Biochemist: The target is shikimate kinase from the Microgenomates group: MNIVLIGMRGAGKTTVAKLLSKKLQKEVLETDDFIAKKAGMTIAEIVLMKGWDYFRDVETEVIADISKKDNVIISCGGGVVIRPKNIDLLKQNGKIFWLQVSVATLLNRIGHDQNRPSLTGKPQKEDMEETLKKRYTLYKNASNVSIDTEKLTKKEVAQKIIDSLWK

The starting nanobody, numbered sequentially along its chain, is: QVQLVETGGGSVQAGDSLTLSCAASERISRFSVMGWYRQVPGKEREPVAALDIRDGSTNYADSVEGRFTISRDNAKNTMYLRMSSLKPEDTAVYYCAALNIIDSDPSTAYWGQGTQVTVSS

Structure prediction before any mutation:
């Protein structure tokens, strides 16, 4: 059975996946890395040069391939939930964990990677709030388990996932 | 409000070089990706070149690869398209664009008003 991590960019999926990998001795598969490799360009380049429909098509192809594996940790892009087929494929041999986090925390984690604009830059904050608002129900419906990560360390999040596996 | 202004268009002969500039009203570091599109009258806009703002990687349409170079100057908030070995087929209105990609969902795309490039044989 695969462990599948979903949630907004900046929710800690990559860090938690690495902690799970070390503790459970399972390989981590980052879906965005496979998308970029398959397309031969960065995600941002794909979107500008090929558009969102192309990106979603490649994402679904990657999910179809990766979901056939067993005993791996799959760290998904934040938009994986947009196409229901992706979730259907992932659930065939996987348990889906939603890493919940507030917009304020996401902005702190993502915004520090950019020199400017500041967090008061209207389009970035408002865009993230609108994106999470659209996706909240999708993440909730897609997940088997929801973990509120807001007041947890990444190690505590990983341990909650492990505890959920053993029930 | 983000504004993008293209300059540097004009009329040249086949084989010449031309450099387009795209000045942004804000720091370009706020965007995920910037790039150039072009449009021939009666046809859809087509992508020409992309610059990933975060890691500096570039990608080009097959028709311009090896002839065009996209670059930036963060201090001037300006992106460039250096076009060499120009062909009559490169005649178009060139638009710069900037996108913020928030977690695999576009929120806003910003476009310039365009600058004409005309290449005579």
């Amino acid at each position: 059975m695969n462990i599948v991590l979903i949630g907004m960019r900046g929710a800690g999926k990559t860090t938690v996946a690495k902690l799970l990998s070390k503790k459970l001795q399972k390989e981590v598969l980052e879906t965005d890395d496979f998308i970029a490799k398959k397309a031969g360009m960065t995600i941002a380049e794909i979107v500008l040069m090929k558009g969102w429909d192309y990106f979603r098509d490649v994402e679904t192809e990657v999910i179809a391939d990766i979901s056939k594996k067993d005993n791996v940790i799959i760290s998904c892009g934040g938009g994986v939930v947009i196409r229901p087929k992706n979730i259907d494929l992932l659930k065939q041999n996987g348990k889906i964990f939603w890493l919940q986090v507030s917009v304020a925390t996401l902005l702190n984690r993502i915004g520090h990677d950019q020199n400017r604009p500041s967090l008061t830059g209207k389009p970035q904050k408002e865009d993230m709030e609108e994106t999470l608002k659209k996706r909240y129900t999708l993440y909730k419906n897609a997940s088997n388990v929801s973990i509120d990560t807001e007041k947890l360390t990444k190690k505590e999040v990983a341990q909650k996932i492990i505890d959920s596996l053993w029930k | 409000q983000v504004q993008l202004v293209e300059t540097g268009g004009g009329s040249v002969q086949a084989g010449d070089s031309l450099t387009l500039s795209c000045a942004a009203s804000e720091r370009i570091s706020r965007f995920s990706v910037m790039g150039w599109y072009r449009q021939v009258p009666g046809k859809e806009r087509e992508p020409v070149a992309a610059l990933d703002i975060r890691d500096g990687s570039t990608n080009y349409a097959d028709s311009v690869e090896g002839r065009f170079t996209i670059s930036r100057d963060n201090a001037k908030n300006t992106m460039y398209l250096r076009m060499s070995s120009l062909k009559p087929e490169d005649t178009a209105v060139y638009y710069c664009a900037a996108l913020n990609i928030i977690d695999s969902d576009p929120s806003t795309a910003y476009w310039g008003q365009g600058t004409q490039v005309t290449v005579s044989s």

Structural biologist: All structures and effects here are computed rather than measured, and come from comparing predicted interfaces.

Biochemist: The first mutant is Arg27Tyr/Ser29Ile/Ser57Leu. The binder's Ser57 hydrogen-bonds to target Glu45, Arg27 grazes target Asn115, and Ser29 has no stable partner. What happens?

Structural biologist: Computed binding goes down, so the starting design remains the incumbent. Leu57 only brushes target Thr42 and Glu45, and the other new residues make no lasting contact. Leucine's side chain cannot hydrogen-bond, which may explain the loss.

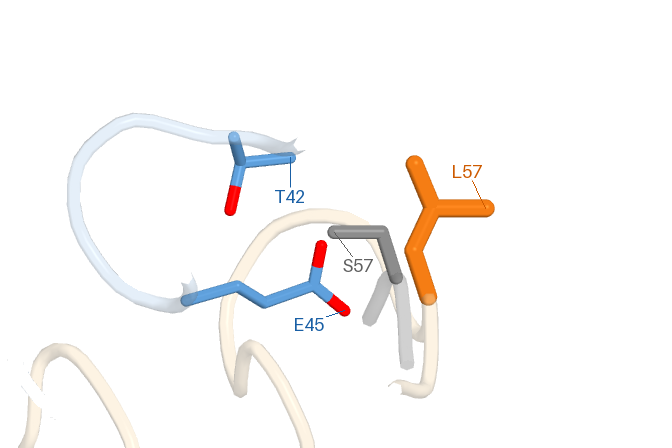
Ser57Leu beside target Thr42 and Glu45, with the old side chain gray, the new one orange and target residues blue. In every panel, a dashed line is a polar contact in that particular model; the text goes by what most predictions agree on, which may be fewer bonds.

Biochemist: And Ser32Glu/Asp103Glu/Pro106Ser? Asp103 sits against target Met8, Arg9 and Gly78 and forms a salt bridge with Arg135. Ser32 grazes target Ala44, and Pro106 rests on target Trp52.

Structural biologist: Predicted binding is about level, and the incumbent stays. Glu103 loses that bridge and Ser106 hardly reaches Trp52, but Glu32 pairs with target Arg9, perhaps compensating.

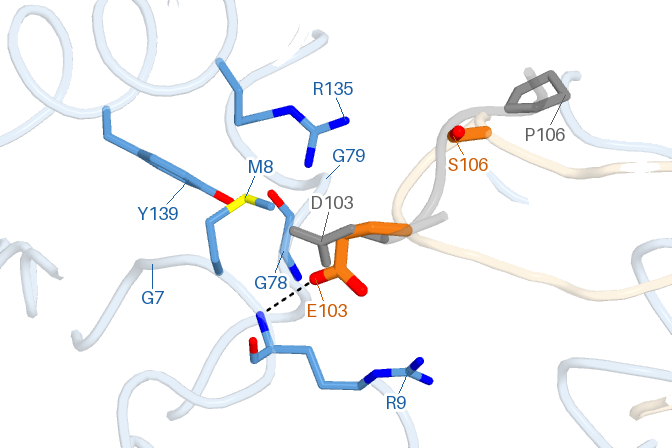
Asp103Glu/Pro106Ser, with target Met8, Arg9, Gly78 and Arg135.

Biochemist: What about Asp103Glu within Arg54Asn/Asn59Phe/Asp103Glu? Arg54 lies near the target's similarly charged Arg9, and Asn59 against target Met41, Glu45 and Met49.

Structural biologist: Computed binding goes down sharply. The binder shifts, Asn54 has no partner, Phe59 loses Met41, and Glu103 again lacks the salt bridge. Since Glu103 is tolerated in the previous mutant, its companions probably matter.

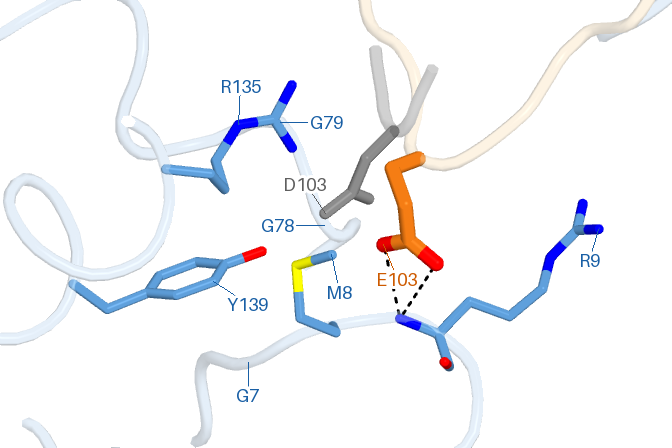
Asp103Glu among target Met8, Arg9 and Arg135.

Biochemist: In Asp55Arg/Asn100Lys, Asp55 starts out skimming target Thr42, while Asn100 has no regular contact. How does it fare?

Structural biologist: It is predicted to strengthen binding and becomes the incumbent. Arg55 lies against Thr42, and Lys100 just reaches target Asp127. Better packing or charge complementarity could be responsible, but neither mutation is tested alone.

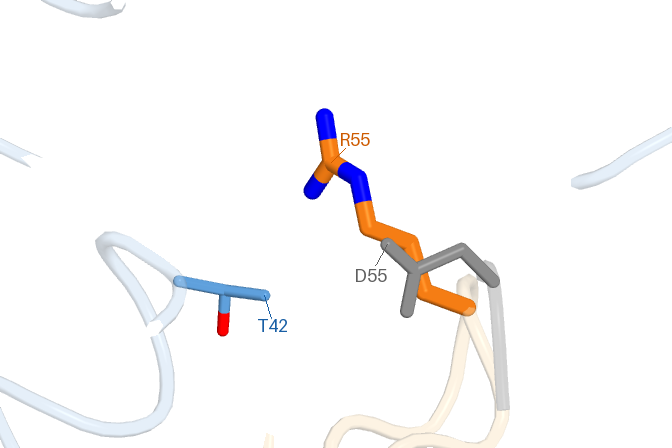
Asp55Arg beside target Thr42.

Biochemist: What does Asp52Thr/Ser57Tyr do? The old residues hydrogen-bond to target Thr42 and Glu45, respectively.

Structural biologist: It greatly weakens predicted binding. The binder cannot be placed reliably, so new contacts are unknown. Disturbing both neighboring hydrogen bonds is a plausible cause.

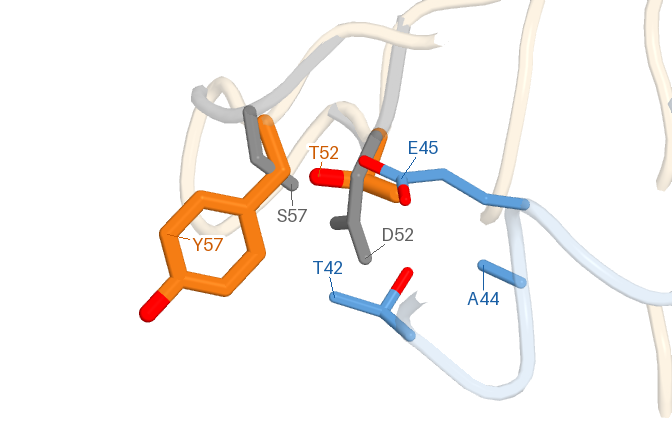
Asp52Thr/Ser57Tyr laid onto the earlier design's pose, near target Thr42, Ala44 and Glu45.

Biochemist: Take Arg30Leu/Ala50Gln/Asp103Tyr. Arg30 brushes target Thr120 and Gln124, Ala50 nestles against target Glu45, Leu48 and Met49, and Asp103 pairs with target Arg135.

Structural biologist: Computed binding goes far down, leaving no trustworthy arrangement. Glutamine may crowd alanine's snug site, while tyrosine brings bulk and removes a charge.

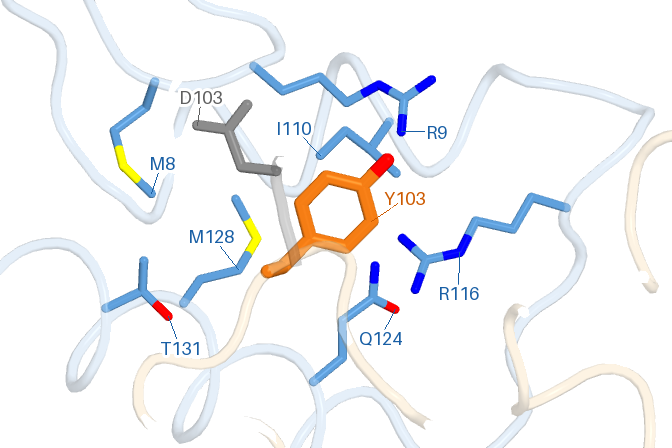
Asp103Tyr laid onto the earlier design's pose, near target Met8, Arg9 and Met128.

Biochemist: And Met34Phe/Ile101Met? Met34 grazes target Leu48, while Ile101 fits against target Ala44, Val47 and Trp52.

Structural biologist: The pair is predicted to weaken binding greatly. Phe34 still only grazes Leu48. Met101 adds target Ile43, but the binder shifts and its Asp103 loses the salt bridge. This hydrophobic patch may prefer isoleucine's branched shape.

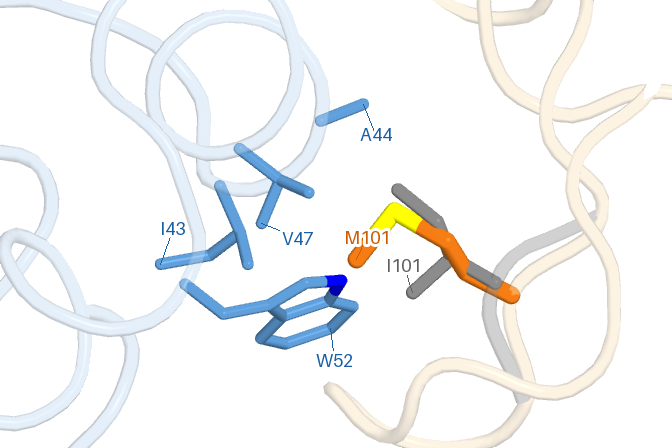
Ile101Met with target Ile43, Ala44, Val47 and Trp52, the old binder laid onto the new pose.

Biochemist: Arg30Leu/Val33Leu changes the lightly engaged Arg30 along with Val33, which rests on target Ala44 and Leu48. What follows?

Structural biologist: Computed binding goes down steeply, and the binder's placement is uncertain. Leucine's extra carbon may not fit against that target helix, though Arg30Leu could contribute.

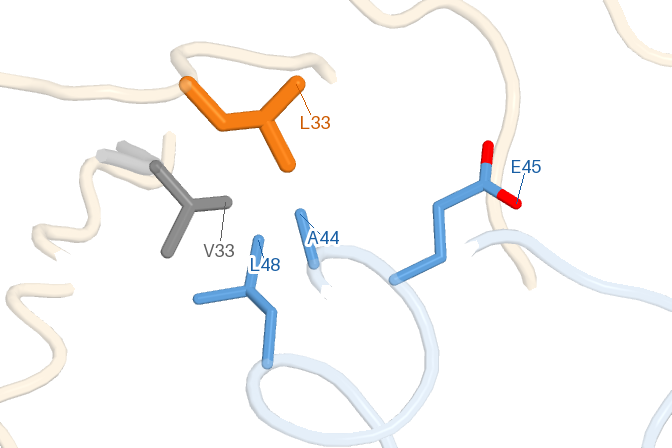
Val33Leu beside target Ala44, Glu45 and Leu48.

Biochemist: What of Ser57Met/Ile101Met, replacing the hydroxyl bonded to target Glu45 and the isoleucine beside target Trp52?

Structural biologist: Predicted binding is much weaker, with no dependable structure to inspect. Losing the hydroxyl, the branched shape or both could explain it.

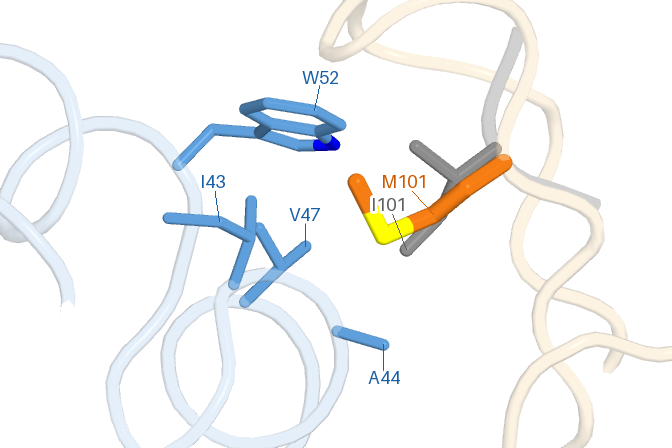
Ile101Met among target Ile43, Ala44, Val47 and Trp52.

Biochemist: And Gly35Ala/Ser57Gly? Gly35 lightly touches target Leu48, and Ser57 holds target Glu45.

Structural biologist: Computed binding goes down heavily, and no convincing pose emerges. An added methyl may crowd Leu48, while glycine cannot supply serine's side-chain hydrogen bond.

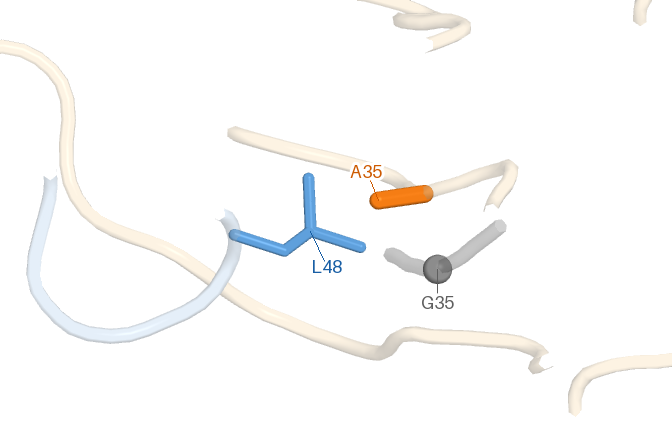
Gly35Ala beside target Leu48.

Biochemist: Consider Ile102Phe/Ser104Asn/Asp105Ser in CDR3. Ile102 contacts target Asp127, Met128 and Thr131, Ser104 meets target Phe55 and Arg56, and Asp105 forms a salt bridge with target Arg135.

Structural biologist: Computed binding goes up, making this the incumbent. Phe102 trades Asp127 for target Met8, Asn104 keeps serine's contacts and adds a hydrogen bond to target Asp32, and Ser105 hydrogen-bonds to Arg135. The ring plausibly suits the methionines and the amide reaches farther than a hydroxyl, but the credit cannot be divided.

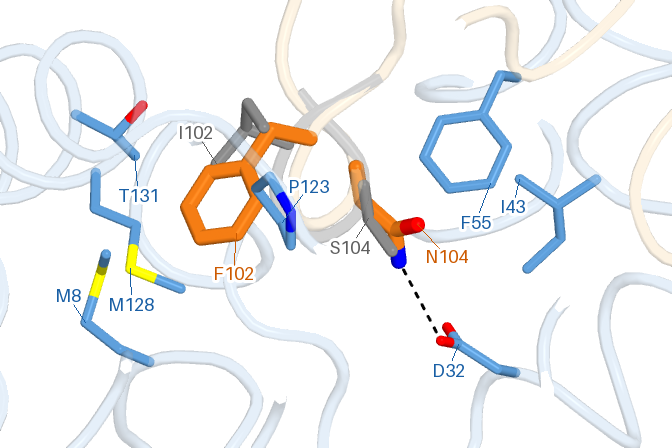
Ile102Phe/Ser104Asn with target Met8, Asp32, Phe55 and Met128.

Biochemist: How about Arg30Ser/Thr108Ala? Arg30 skims target Thr120 and Gln124, and Thr108 has no consistent partner.

Structural biologist: This mutant is predicted to strengthen binding and takes over as incumbent. Neither new residue holds the target, so their contacts don't explain it. Elsewhere, binder Phe102 gains target Asp127, and binder Arg54 is no longer near target Arg116, possibly easing repulsion.

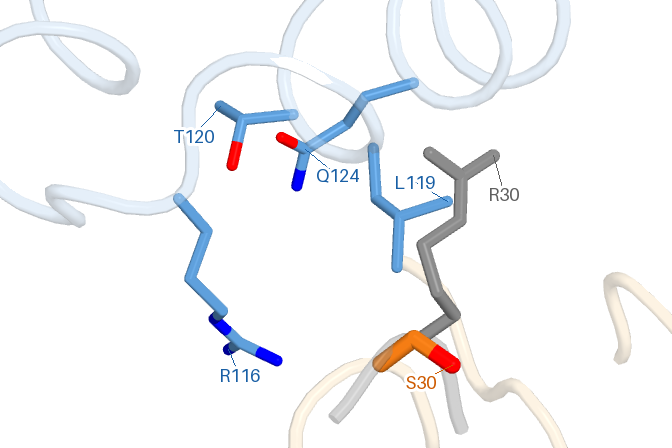
Arg30Ser with target Arg116, Thr120 and Gln124.

Biochemist: And Val33Ala/Asn104Ser/Ser105Leu? Val33 leans on target Ala44 and Leu48, while Asn104 and Ser105 hydrogen-bond to target Asp32 and Arg135.

Structural biologist: Computed binding goes down a long way. The binder shifts, Ala33 loses Ala44, and both hydrogen bonds vanish. Leu105 lies against target Met8 and Arg135, apparently too little compensation.

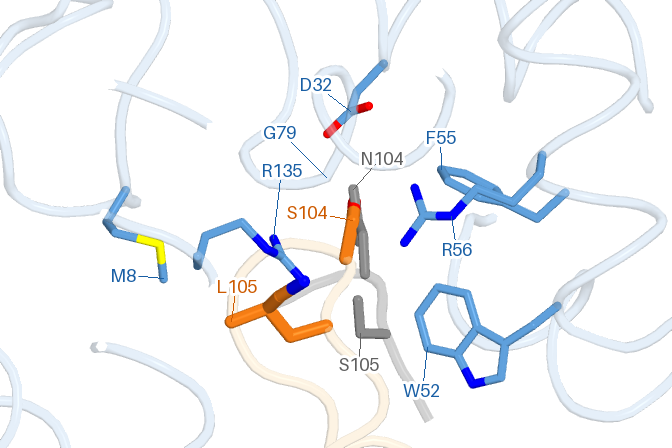
Asn104Ser/Ser105Leu with target Met8, Asp32, Phe55 and Arg135.

Biochemist: In Ser30Asn/Asp103Thr, Ser30 starts unengaged, while Asp103 bonds to the target's Arg9 backbone and Arg135. What is the effect?

Structural biologist: Predicted binding weakens greatly. Asn30 brushes target Pro117 and Ser118. Thr103 meets target Met8, Gly78 and Gly79 but loses the Arg9 bond and the salt bridge, suggesting that a carboxylate suits this site.

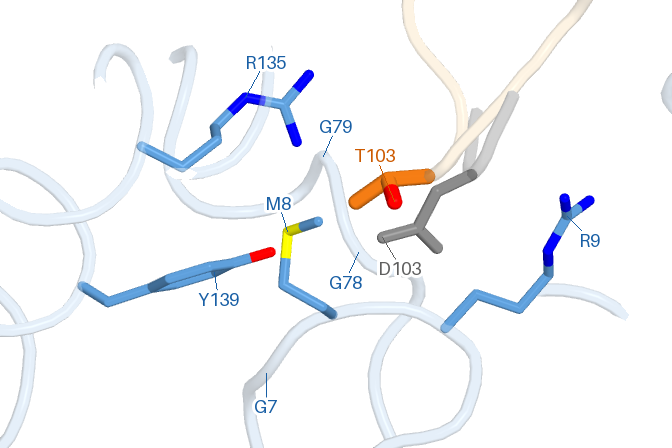
Asp103Thr among target Arg9, Gly78, Gly79 and Arg135.

Biochemist: Asn59Leu/Asp103Tyr replaces that same aspartate and the asparagine against target Met41, Glu45 and Met49. How does it compare?

Structural biologist: Computed binding goes down severely, without a credible placement. Both Tyr103 mutants behave this way, so a bulky neutral ring probably fits poorly, although neither isolates it.

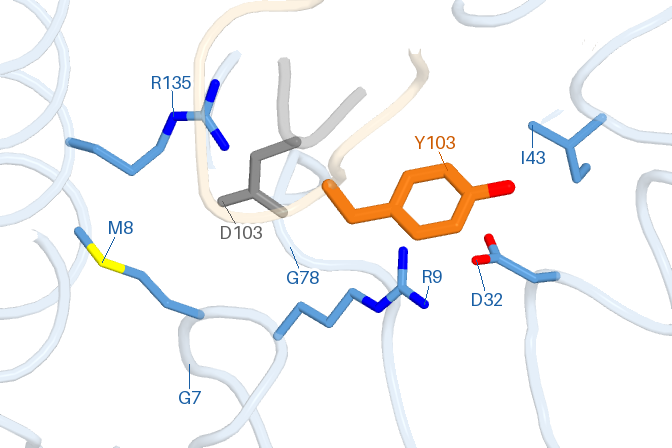
Asp103Tyr with target Met8, Arg9, Asp32 and Arg135.

Biochemist: What about Asp52Gln/Pro106Tyr? Asp52 hydrogen-bonds to target Thr42 close to the negative Glu45, and Pro106 rests on target Trp52.

Structural biologist: These mutations are predicted to weaken binding sharply. Gln52 touches both neighbors but loses the hydrogen bond, and Tyr106 leaves Trp52 for target Met128 and Thr131. Those losses may outweigh any relief of charge repulsion.

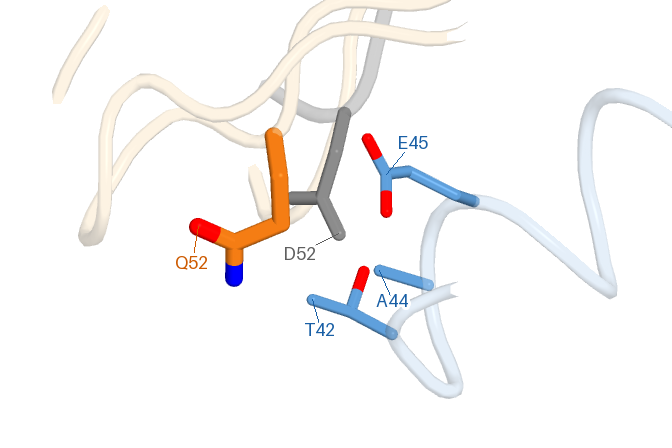
Asp52Gln beside target Thr42, Ala44 and Glu45.

Biochemist: And Ser30Asn/Asn59Lys, changing the free Ser30 and the asparagine on target Met41, Glu45 and Met49?

Structural biologist: Computed binding hardly moves, so the incumbent stays. Asn30 grazes target Thr120. Lys59 keeps the same partners without forming a salt bridge, which may be why its charge brings no gain.

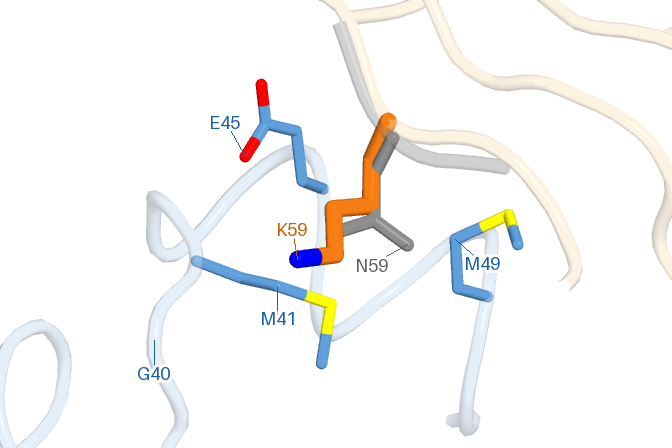
Asn59Lys with target Met41, Glu45 and Met49.

Biochemist: What does Ser29Leu/Ser30Tyr/Ser32Thr do? Ser29 skims target Arg116, Ser30 is unengaged, and Ser32 grazes target Ala44.

Structural biologist: Predicted binding is essentially unchanged, and the incumbent is kept. Leu29 has no stable partner, while Tyr30 and Thr32 only brush target Thr120 and Ala44. These positions seem peripheral.

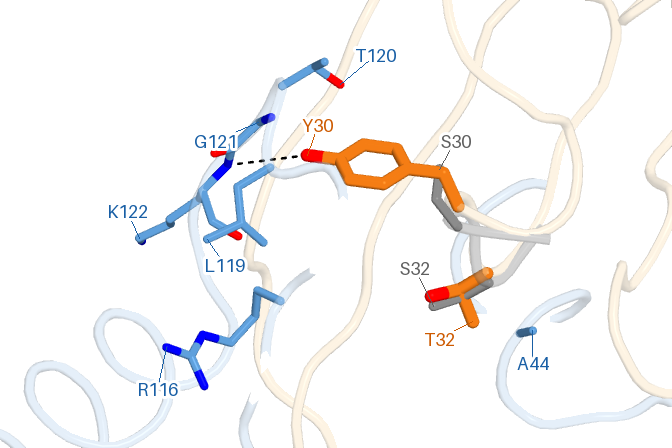
Ser30Tyr/Ser32Thr with target Ala44, Arg116 and Thr120.

Biochemist: Which design is best overall?

Structural biologist: The one carrying Arg30Ser/Asp55Arg/Asn100Lys/Ile102Phe/Ser104Asn/Asp105Ser/Thr108Ala. Its interface is confidently modelled, and its computed binding is far above the start's. Its sequence is: QVQLVETGGGSVQAGDSLTLSCAASERISSFSVMGWYRQVPGKEREPVAALDIRRGSTNYADSVEGRFTISRDNAKNTMYLRMSSLKPEDTAVYYCAALKIFDNSPSAAYWGQGTQVTVSS

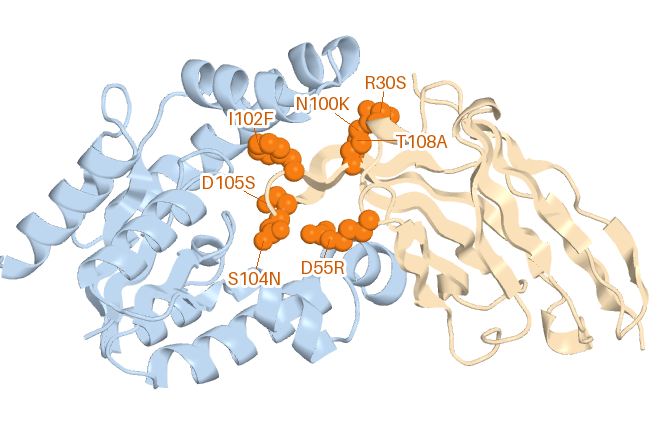
The final complex, target pale blue and binder pale orange, with side chains that differ from the start as orange spheres.

Biochemist: So what does this target want from a binder?

Structural biologist: The mutations come in groups, so individual preferences are inferences. Along the target helix bearing Ala44, Glu45 and Leu48, the predictions favor compact binder residues at Val33, Gly35 and Ala50, branched Ile101, and hydrogen bonds from Asp52 and Ser57 to target Thr42 and Glu45. Binder Tyr37 and Leu99 also hold Leu48, and Arg55 covers Thr42.

In CDR3, they favor aromatic Phe102 against the target's methionines, a carboxylate at 103 by target Arg9 and Arg135, polar Asn104 and Ser105 for target Asp32 and Arg135, and Pro106 on target Trp52. Binder positions 29, 30 and 32 accept some variety. The predictions disfavor adding bulk against the helix, putting tyrosine at 103, and giving up the short polar side chains' hydrogen bonds for packing alone.